# Designing a minibinder against UPF0305 protein BZ138_02705

The target is UPF0305 protein BZ138_02705 from an unclassified Methanosphaera, and the sequence used here may be a single domain of it. The binding site combines helices and loops, mixing aromatic and aliphatic side chains with polar and charged ones.

Target sequence: MGMVQVSSNIDLNSLKEILKREADNIYLEELHELSILFNEETRYLPENYKKNYVESVLNNIIIRFKALKNDQKRYTGKLSSKDVQNINVLLAEDEDAKRKHLNLLVVYATYFLKEPIHPLETVLPGPLKIEKKGKYYYCPIKKYHITNDNALCKYCIAKTVEE

The starting minibinder, 85 residues long: MRKLSEKQLKNILKQLRKYLRENGISEDDIDEIMDELERQIELRMEKYPVEEIMYDVAEKESEKLGIEELVPIFGYFIFMTFHEF

Modelled complex:
Amino acid sequence: MGMVQVSSNIDLNSLKEILKREADNIYLEELHELSILFNEETRYLPENYKKNYVESVLNNIIIRFKALKNDQKRYTGKLSSKDVQNINVLLAEDEDAKRKHLNLLVVYATYFLKEPIHPLETVLPGPLKIEKKGKYYYCPIKKYHITNDNALCKYCIAKTVEE
Amino acid sequence: MRKLSEKQLKNILKQLRKYLRENGISEDDIDEIMDELERQIELRMEKYPVEEIMYDVAEKESEKLGIEELVPIFGYFIFMTFHEF
Repeated sequence: MGMVQVSSNIDLNSLKEILKREADNIYLEELHELSILFNEETRYLPENYKKNYVESVLNNIIIRFKALKNDQKRYTGKLSSKDVQNINVLLAEDEDAKRKHLNLLVVYATYFLKEPIHPLETVLPGPLKIEKKGKYYYCPIKKYHITNDNALCKYCIAKTVEE
Repeated sequence: MRKLSEKQLKNILKQLRKYLRENGISEDDIDEIMDELERQIELRMEKYPVEEIMYDVAEKESEKLGIEELVPIFGYFIFMTFHEF
């Protein structure tokens, strides 16, 4: 069985099995590389906020990989053509292994769990919080990422906080 | 690194002005801060990441204007604007 590419007709449960297979390749060394990445991305934050955020995000990543690996749920529904396009961009081969792993979690969170990329319990810096109001999630950071083509927030189900 | 288009940079600077205002920085101080930032970007962007230039300007202008909170204000803005995950 060769490499499976995501077609417009892919079954969600088949996609989940692809994600589970890819998740088996995450090791302690890659978690260390993620720690380095998140420390770099927070280098201008006050030290206590940086520490709390980085620890929170790494813990959430570990929990989500465990959830994916143990996921026995049967999923129903169909992916739109836009969903398939986004998934193919996220799952495309990348030279950066840690980015590939983050992209895999984004697909799982967005299209299977139906949760924000950063779960509600994430400790954002300062007073910032992701909120759930009814069935919708709201992220106070997302509006700043609209012009950043590399940001993963464009694949996130959370809405911007409007003023 | 050198992926920021002129349009993207213009939008980031517009958002920064708004962010500074929301954080209580006076219009006169915002004008000074943004004038110096735009000058340093023009001089240094070919060699340095914009977020590094922004942080350097925040430190300089914080001392010059006596606005101690300016550095953390810029730090949060940089985090929210430039991180990818």

Every structure and outcome described here comes from prediction, and no binding has been measured. Each step makes substitutions in the working design, meaning the best binder so far, and is compared with it.

## Helices 1 and 3 and the ends of the binder

Step 1. What does N11I do in binder helix 1?

Result: The design ranks higher. Asn11 only grazes target Thr147, whereas isoleucine settles against it. Binder Gln8 also gains a hydrogen bond to target Asp149, while binder Tyr19 loses its contact with target Tyr144. Threonine has a methyl group, and a branched hydrocarbon probably covers it better than a polar amide does. N11I joins the working design.

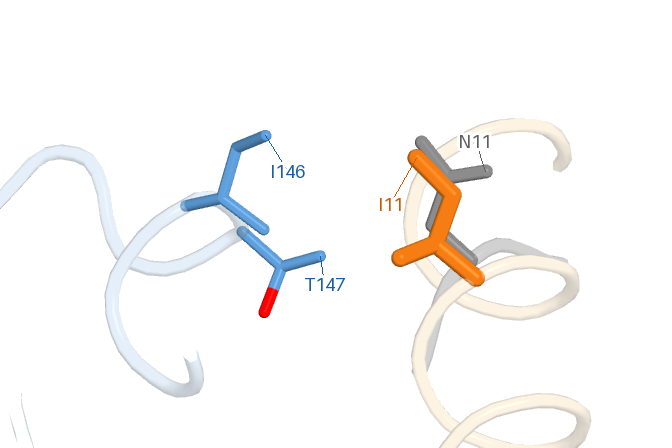
N11I beside target Ile146 and Thr147, with the old side chain in gray, the new one in orange and target residues in blue. Throughout, dashed lines are the polar contacts of just the one model drawn; the text follows the consensus of the predictions, so the two can differ.

Step 2. How does Y55L fare in helix 3?

Result: It scores below the working design. Both tyrosine and leucine touch target Tyr44, and binder Ile11 even gains a contact with target Ile146, so the contacts alone do not explain the drop. A broad aromatic ring may cover the target's tyrosine better than leucine can. Tyr55 stays.

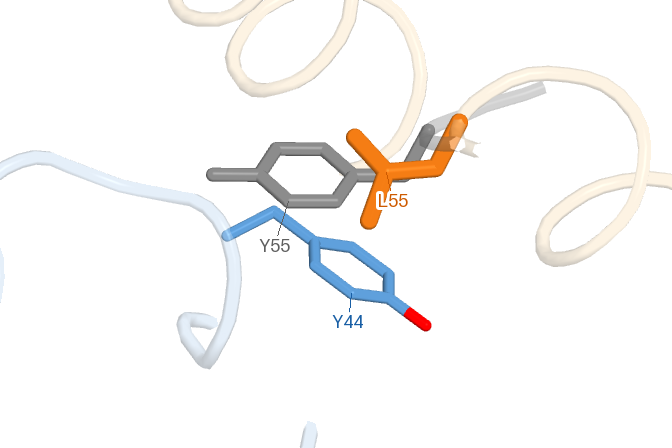
Y55L with target Tyr44.

Step 3. What follows from R2K, in the N-terminal loop, together with F82L in helix 4?

Result: The modelled interface deteriorates. Arg2 only brushes target Asn148 and Asn150, while lysine forms a hydrogen bond to Asn148. Binder position 82 keeps its backbone hydrogen bond to that same residue, and binder Glu51 gains contact with target Tyr44. Nothing here accounts for the decline, and the two effects cannot be separated. Neither substitution is kept.

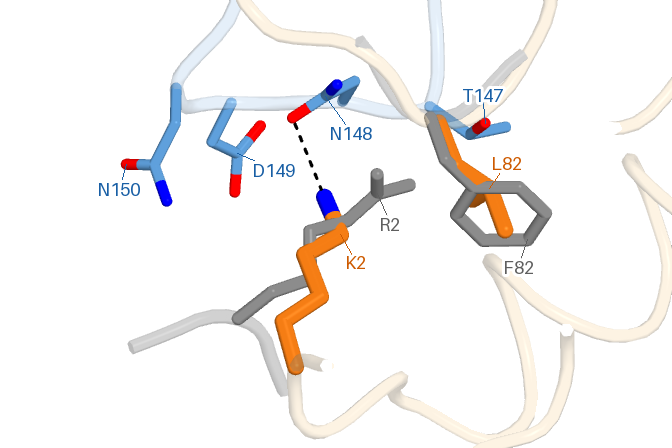
R2K and F82L near target Thr147, Asn148, Asp149 and Asn150.

Step 4. What is the effect of E22I in helix 1?

Result: The ranking is about the same. Glu22 lies at the fringe of the site, just within reach of target Tyr144 and Glu163, and isoleucine makes no lasting contact with the target. There seems to be little to gain or lose here, and Glu22 remains.

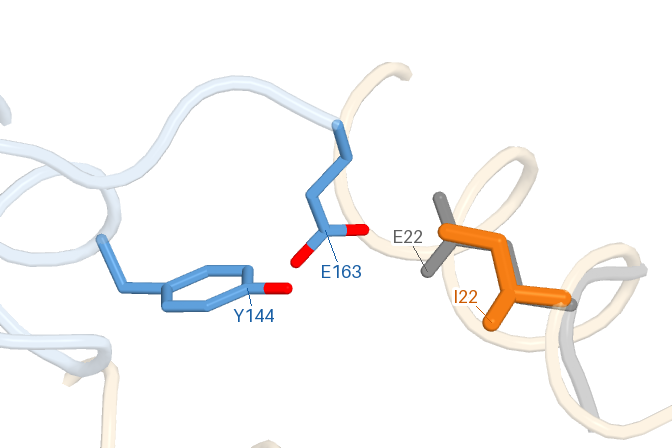
E22I with target Tyr144 and Glu163.

## Helix 4 and the C-terminal tail

Step 5. What happens with F79L in helix 4 and F85T at the end of the tail?

Result: This variant is expected to be a weaker binder. Phe79 rests against target Thr42, Leu45, Tyr53 and Pro125, and leucine no longer reaches the proline. Phe85 occupies a largely hydrophobic pocket formed by target Phe38, Val57, Ile61, Leu102, Ile117, His118 and Leu152, with a backbone hydrogen bond to Tyr53. Threonine keeps only Phe38 from that packing, adding a hydrogen bond to target Glu41 and a backbone one to His118. Binder Gln8 also loses its bond to target Asp149.

Reduced nonpolar contact is a possible cause, but the pair does not reveal which position matters. Both phenylalanines stay.

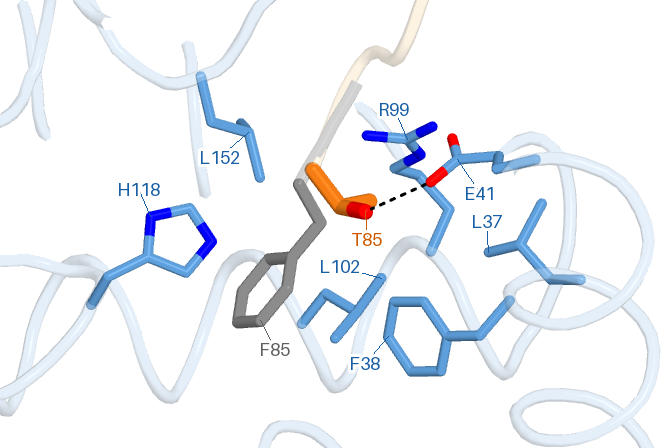
F85T among target Leu37, Phe38, Glu41, Arg99, Leu102, His118 and Leu152.

Step 6. How do T81H in helix 4 and F85Q in the tail compare with the working design?

Result: Together they rank lower. Thr81 makes a backbone hydrogen bond to target Asn148, while histidine instead leans against target Tyr144. Gln85 retains target Phe38 and Leu102 and engages Glu41, but leaves the rest of the pocket. In helix 1, binder Gln8 and Ile12 lose their packing against target Thr147, and Gln8 its bond to Asp149. The bulkier histidine may disturb the fit along this loop, though neither substitution is isolated. Both are dropped.

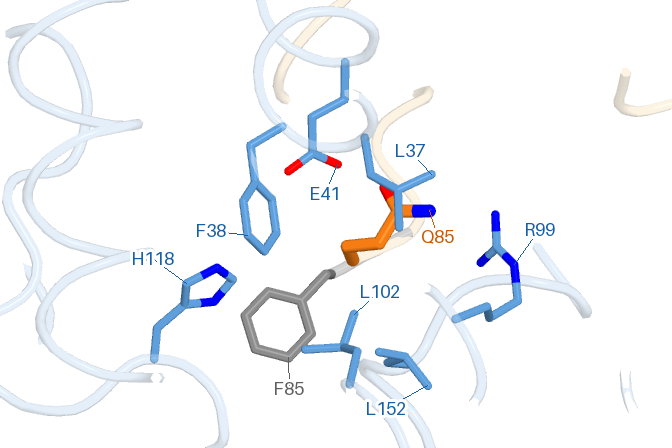
F85Q among target Leu37, Phe38, Glu41, Arg99, Leu102, His118 and Leu152.

## The far end of helix 1, and helix 4

Step 7. What does K18A do in helix 1?

Result: There is no clear change in rank. Lys18 lies against target Glu163 and forms a salt bridge with it, while alanine has no persistent target contact. Elsewhere, binder Ile11 gains target Ile146 and binder Tyr76 loses target Pro46. Salt bridges at an interface's edge compete with water, which may explain why this one is dispensable. K18A is not adopted.

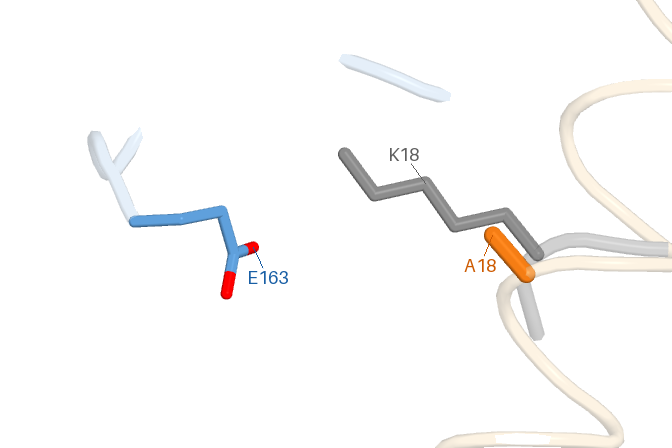
K18A with target Glu163.

Step 8. And what does K18I do at the same position?

Result: It scores level with the working design. The salt bridge to target Glu163 disappears, isoleucine finds no regular partner, and binder Ile11 again picks up target Ile146. Small and large nonpolar residues give the same outcome, suggesting that position 18 contributes little. Lys18 is retained.

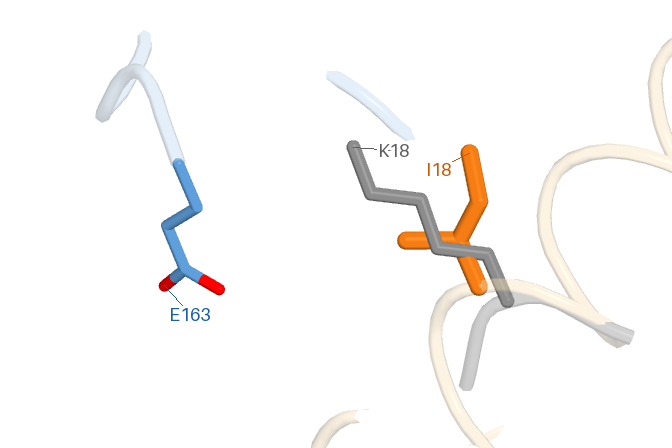
K18I with target Glu163.

Step 9. What comes of Y19F in helix 1 combined with I78R in helix 4?

Result: The pair ranks worse. Binder position 19 only skims target Tyr144, with or without its hydroxyl. Arg78 preserves the contact that Ile78 makes with target Tyr44 and adds a hydrogen bond to the backbone of target Glu40. However, binder Glu51 loses its salt bridge to target Arg43, and binder Tyr76 loses target Pro46, although Ile11 gains target Ile146. A new positive charge near Arg43 might unsettle this patch, but Y19F could also contribute. Neither is carried forward.

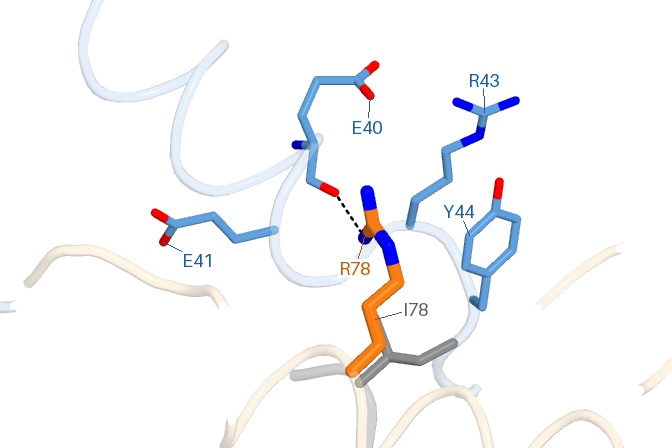
I78R near target Glu40, Glu41, Arg43 and Tyr44.

## The tail and helices 3 and 4

Step 10. How does the tail respond to H83S and E84T?

Result: The modelled interface improves. Ser83 gives up the packing of His83 against target Ile141 and His145, but keeps its contact with Glu41, its hydrogen bonds to His145 and its backbone bond to Asn148. Binder Glu84 forms a salt bridge with target Arg99, yet also sits close to the negative charge of target Glu41. Threonine gives up the salt bridge and replaces the like-charge pairing with a hydrogen bond to Glu41. Its backbone bonds to target Glu41 and Leu152 persist, as does its contact with Asn150.

Relief of charge repulsion is a plausible explanation, although the credit belongs to the pair. Both substitutions enter the working design.

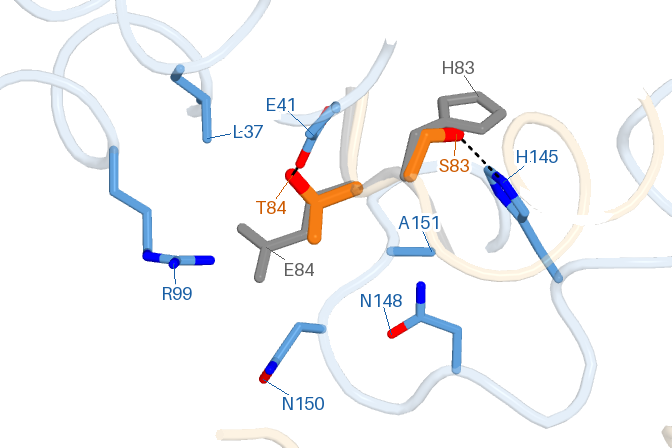
H83S and E84T with target Leu37, Glu41, Arg99, His145, Asn148, Asn150 and Ala151.

Step 11. What is the outcome of Y55I in helix 3 with T81H in helix 4?

Result: The design ranks far lower. Ile55 still touches target Tyr44, as tyrosine does. Thr81 here makes only glancing contact with target Tyr144, His145, Thr147 and Asn148, whereas histidine rests against Tyr144 and makes a backbone hydrogen bond to Asn148. These contacts do not explain so large a fall. Removing the ring at position 55 is also unfavorable in step 2, and T81H is part of the lower-ranked pair in step 6, so either or both may be responsible. The working design keeps Tyr55 and Thr81.

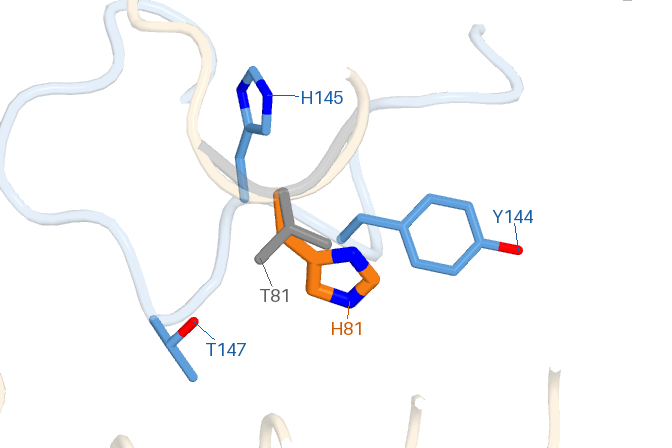
T81H beside target Tyr144, His145 and Thr147.

Step 12. What does Y76V do in helix 4?

Result: The variant scores above the working design. Tyr76 spreads across target Leu45, Pro46, Tyr49, Pro125 and Gly126, while valine touches only Leu45 and Tyr49. New contacts appear elsewhere: binder Pro72 meets target Pro46, binder Glu51 meets target Tyr44, and binder Thr84 rests against target Glu41. The smaller side chain may let the surrounding surfaces sit closer together. Y76V is carried forward.

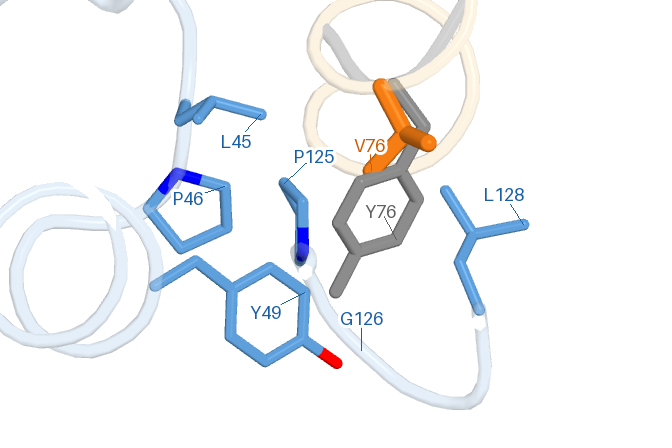
Y76V with target Leu45, Pro46, Tyr49, Pro125, Gly126 and Leu128.

Step 13. How does F85M fare at the end of the tail?

Result: It ranks about equally. Methionine keeps target Phe38, Val57, Ile117 and His118 but loses Ile61 and Leu102, and the backbone hydrogen bond moves from target Tyr53 to His118. Binder Phe79 gains target Ile141, while binder Thr84 loses target Asn150. A flexible hydrophobic chain appears to be an adequate stand-in for the ring. Phe85 stays.

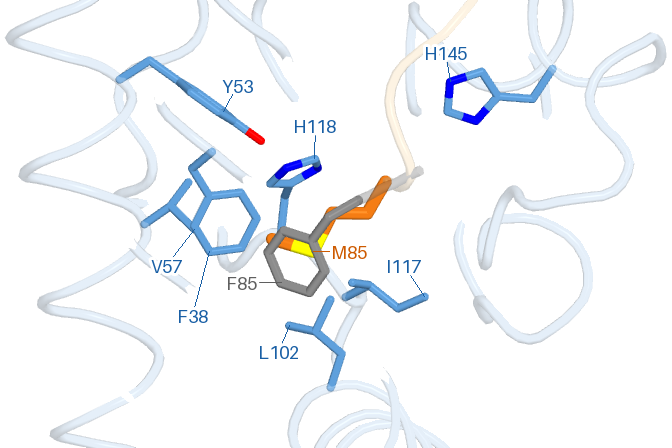
F85M among target Phe38, Tyr53, Val57, Leu102, Ile117, His118 and His145.

Step 14. What about F85N?

Result: The modelled interface neither improves nor deteriorates appreciably. Asparagine abandons most of the hydrophobic pocket and lies against target Leu37, Phe38 and Glu41. It hydrogen-bonds to target Glu41 and Arg99 and makes backbone bonds to Glu41 and His118, while binder Ser83 and Thr84 lose their packing against Glu41. Polar bonds may compensate for the lost burial. Phe85 is kept, but it is not essential in this design, so the declines in steps 5 and 6 cannot simply be blamed on losing its ring.

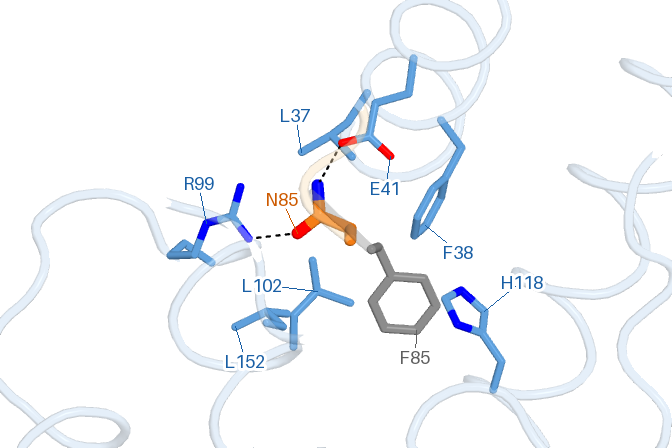
F85N among target Leu37, Phe38, Glu41, Arg99, Leu102, His118 and Leu152.

## The N-terminal loop and helices 1 and 3

Step 15. What is the effect of R2T in the N-terminal loop?

Result: The rank is essentially unchanged. Arg2 makes only slight contact with target Asp149 and Asn150, and threonine just brushes Asn150. Binder Thr84 loses its packing against target Glu41. The arginine's charge apparently adds little from this peripheral position, and R2T is set aside.

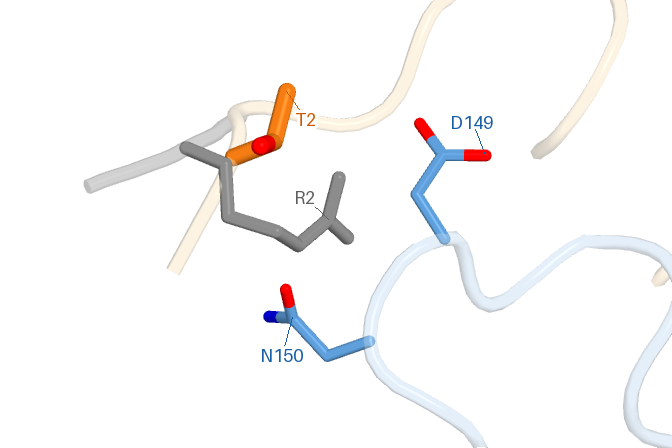
R2T near target Asp149 and Asn150.

Step 16. How does E22I in helix 1 behave in the current working design?

Result: As in step 4, it scores about the same. Glu22 now sits near the like charge of target Glu163, and isoleucine removes that pairing without finding a contact of its own. Binder Thr84 gains a hydrogen bond to target Arg99 and loses its packing against Glu41. Any repulsion at this edge is probably mild, perhaps screened by water. Glu22 remains.

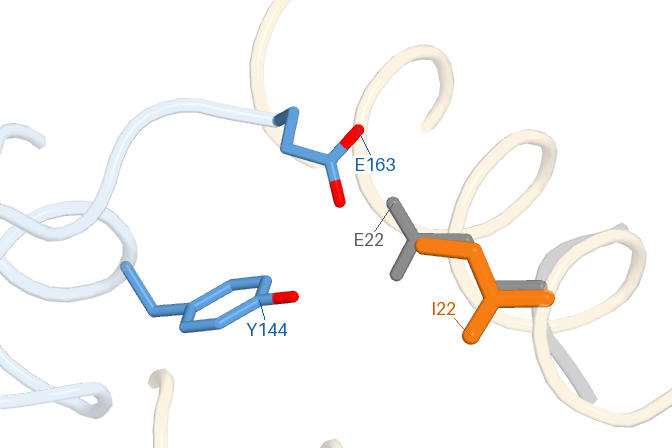
E22I with target Tyr144 and Glu163.

Step 17. What do Q15M in helix 1 and E51D in helix 3 do together?

Result: The predicted binding strength is similar. Methionine keeps the contact of Gln15 with target Tyr144 but cannot reproduce its hydrogen bond to the backbone of target Lys143. Aspartate, though shorter than glutamate, preserves both the salt bridge to target Arg43 and the contact with Tyr44. The retained interactions may be enough, though opposing effects could also cancel. Neither substitution is adopted.

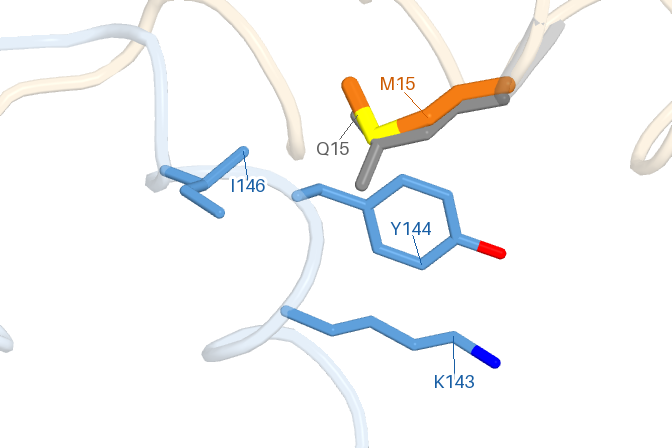
Q15M beside target Lys143, Tyr144 and Ile146.

## The whole interface

The best design overall is the one reached in step 12, carrying N11I, Y76V, H83S and E84T. It ranks far higher than the starting design, and its interface is predicted with confidence.

Final sequence: MRKLSEKQLKIILKQLRKYLRENGISEDDIDEIMDELERQIELRMEKYPVEEIMYDVAEKESEKLGIEELVPIFGVFIFMTFSTF

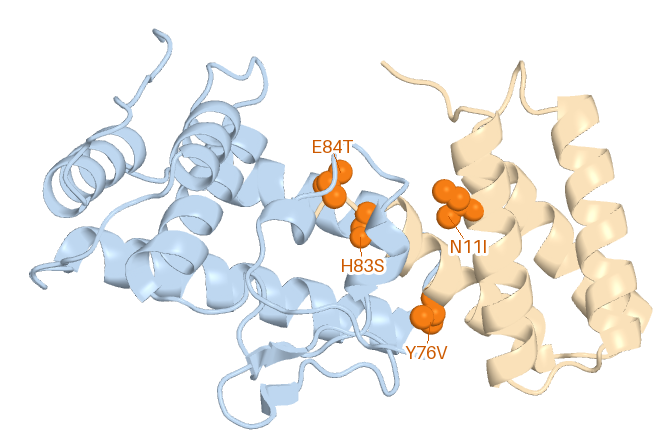
The final complex, with the target in pale blue, the binder in pale orange and the side chains that differ from the start as orange spheres.

## What this target wants from a binder

The predictions favor an interface built around binder helix 4 and the tail, supported by helices 1 and 3. Binder Phe79 covers the patch around target Leu45, Tyr53 and Pro125, while binder Phe77 and Met80 meet target Tyr144, with Met80 also reaching Leu128 and Ile141. These large hydrophobic residues are central in the model, though none is tested alone. Beside them, the smaller valine is preferred to tyrosine at position 76.

Target Tyr44 is favorably met by aromatic Tyr55, accompanied by binder Ile78 and an acidic residue at position 51 that pairs with target Arg43. In helix 1, nonpolar Ile11 suits target Ile146 and Thr147.

In the tail, the predictions favor the small, neutral pair Ser83 and Thr84, which hydrogen-bond to target His145 and Glu41 while the backbone engages Asn148 and Leu152. Position 85 accepts phenylalanine or methionine in the pocket by target Phe38, or asparagine bonding to Glu41 and Arg99. Binder positions 2, 18 and 22 appear to carry little of the interface.

The clearest thing to avoid is an aliphatic replacement for Tyr55. Evidence from paired substitutions also suggests caution with histidine at 81, arginine at 78, leucine at 79 or 82, and an acidic side chain at 84 next to target Glu41.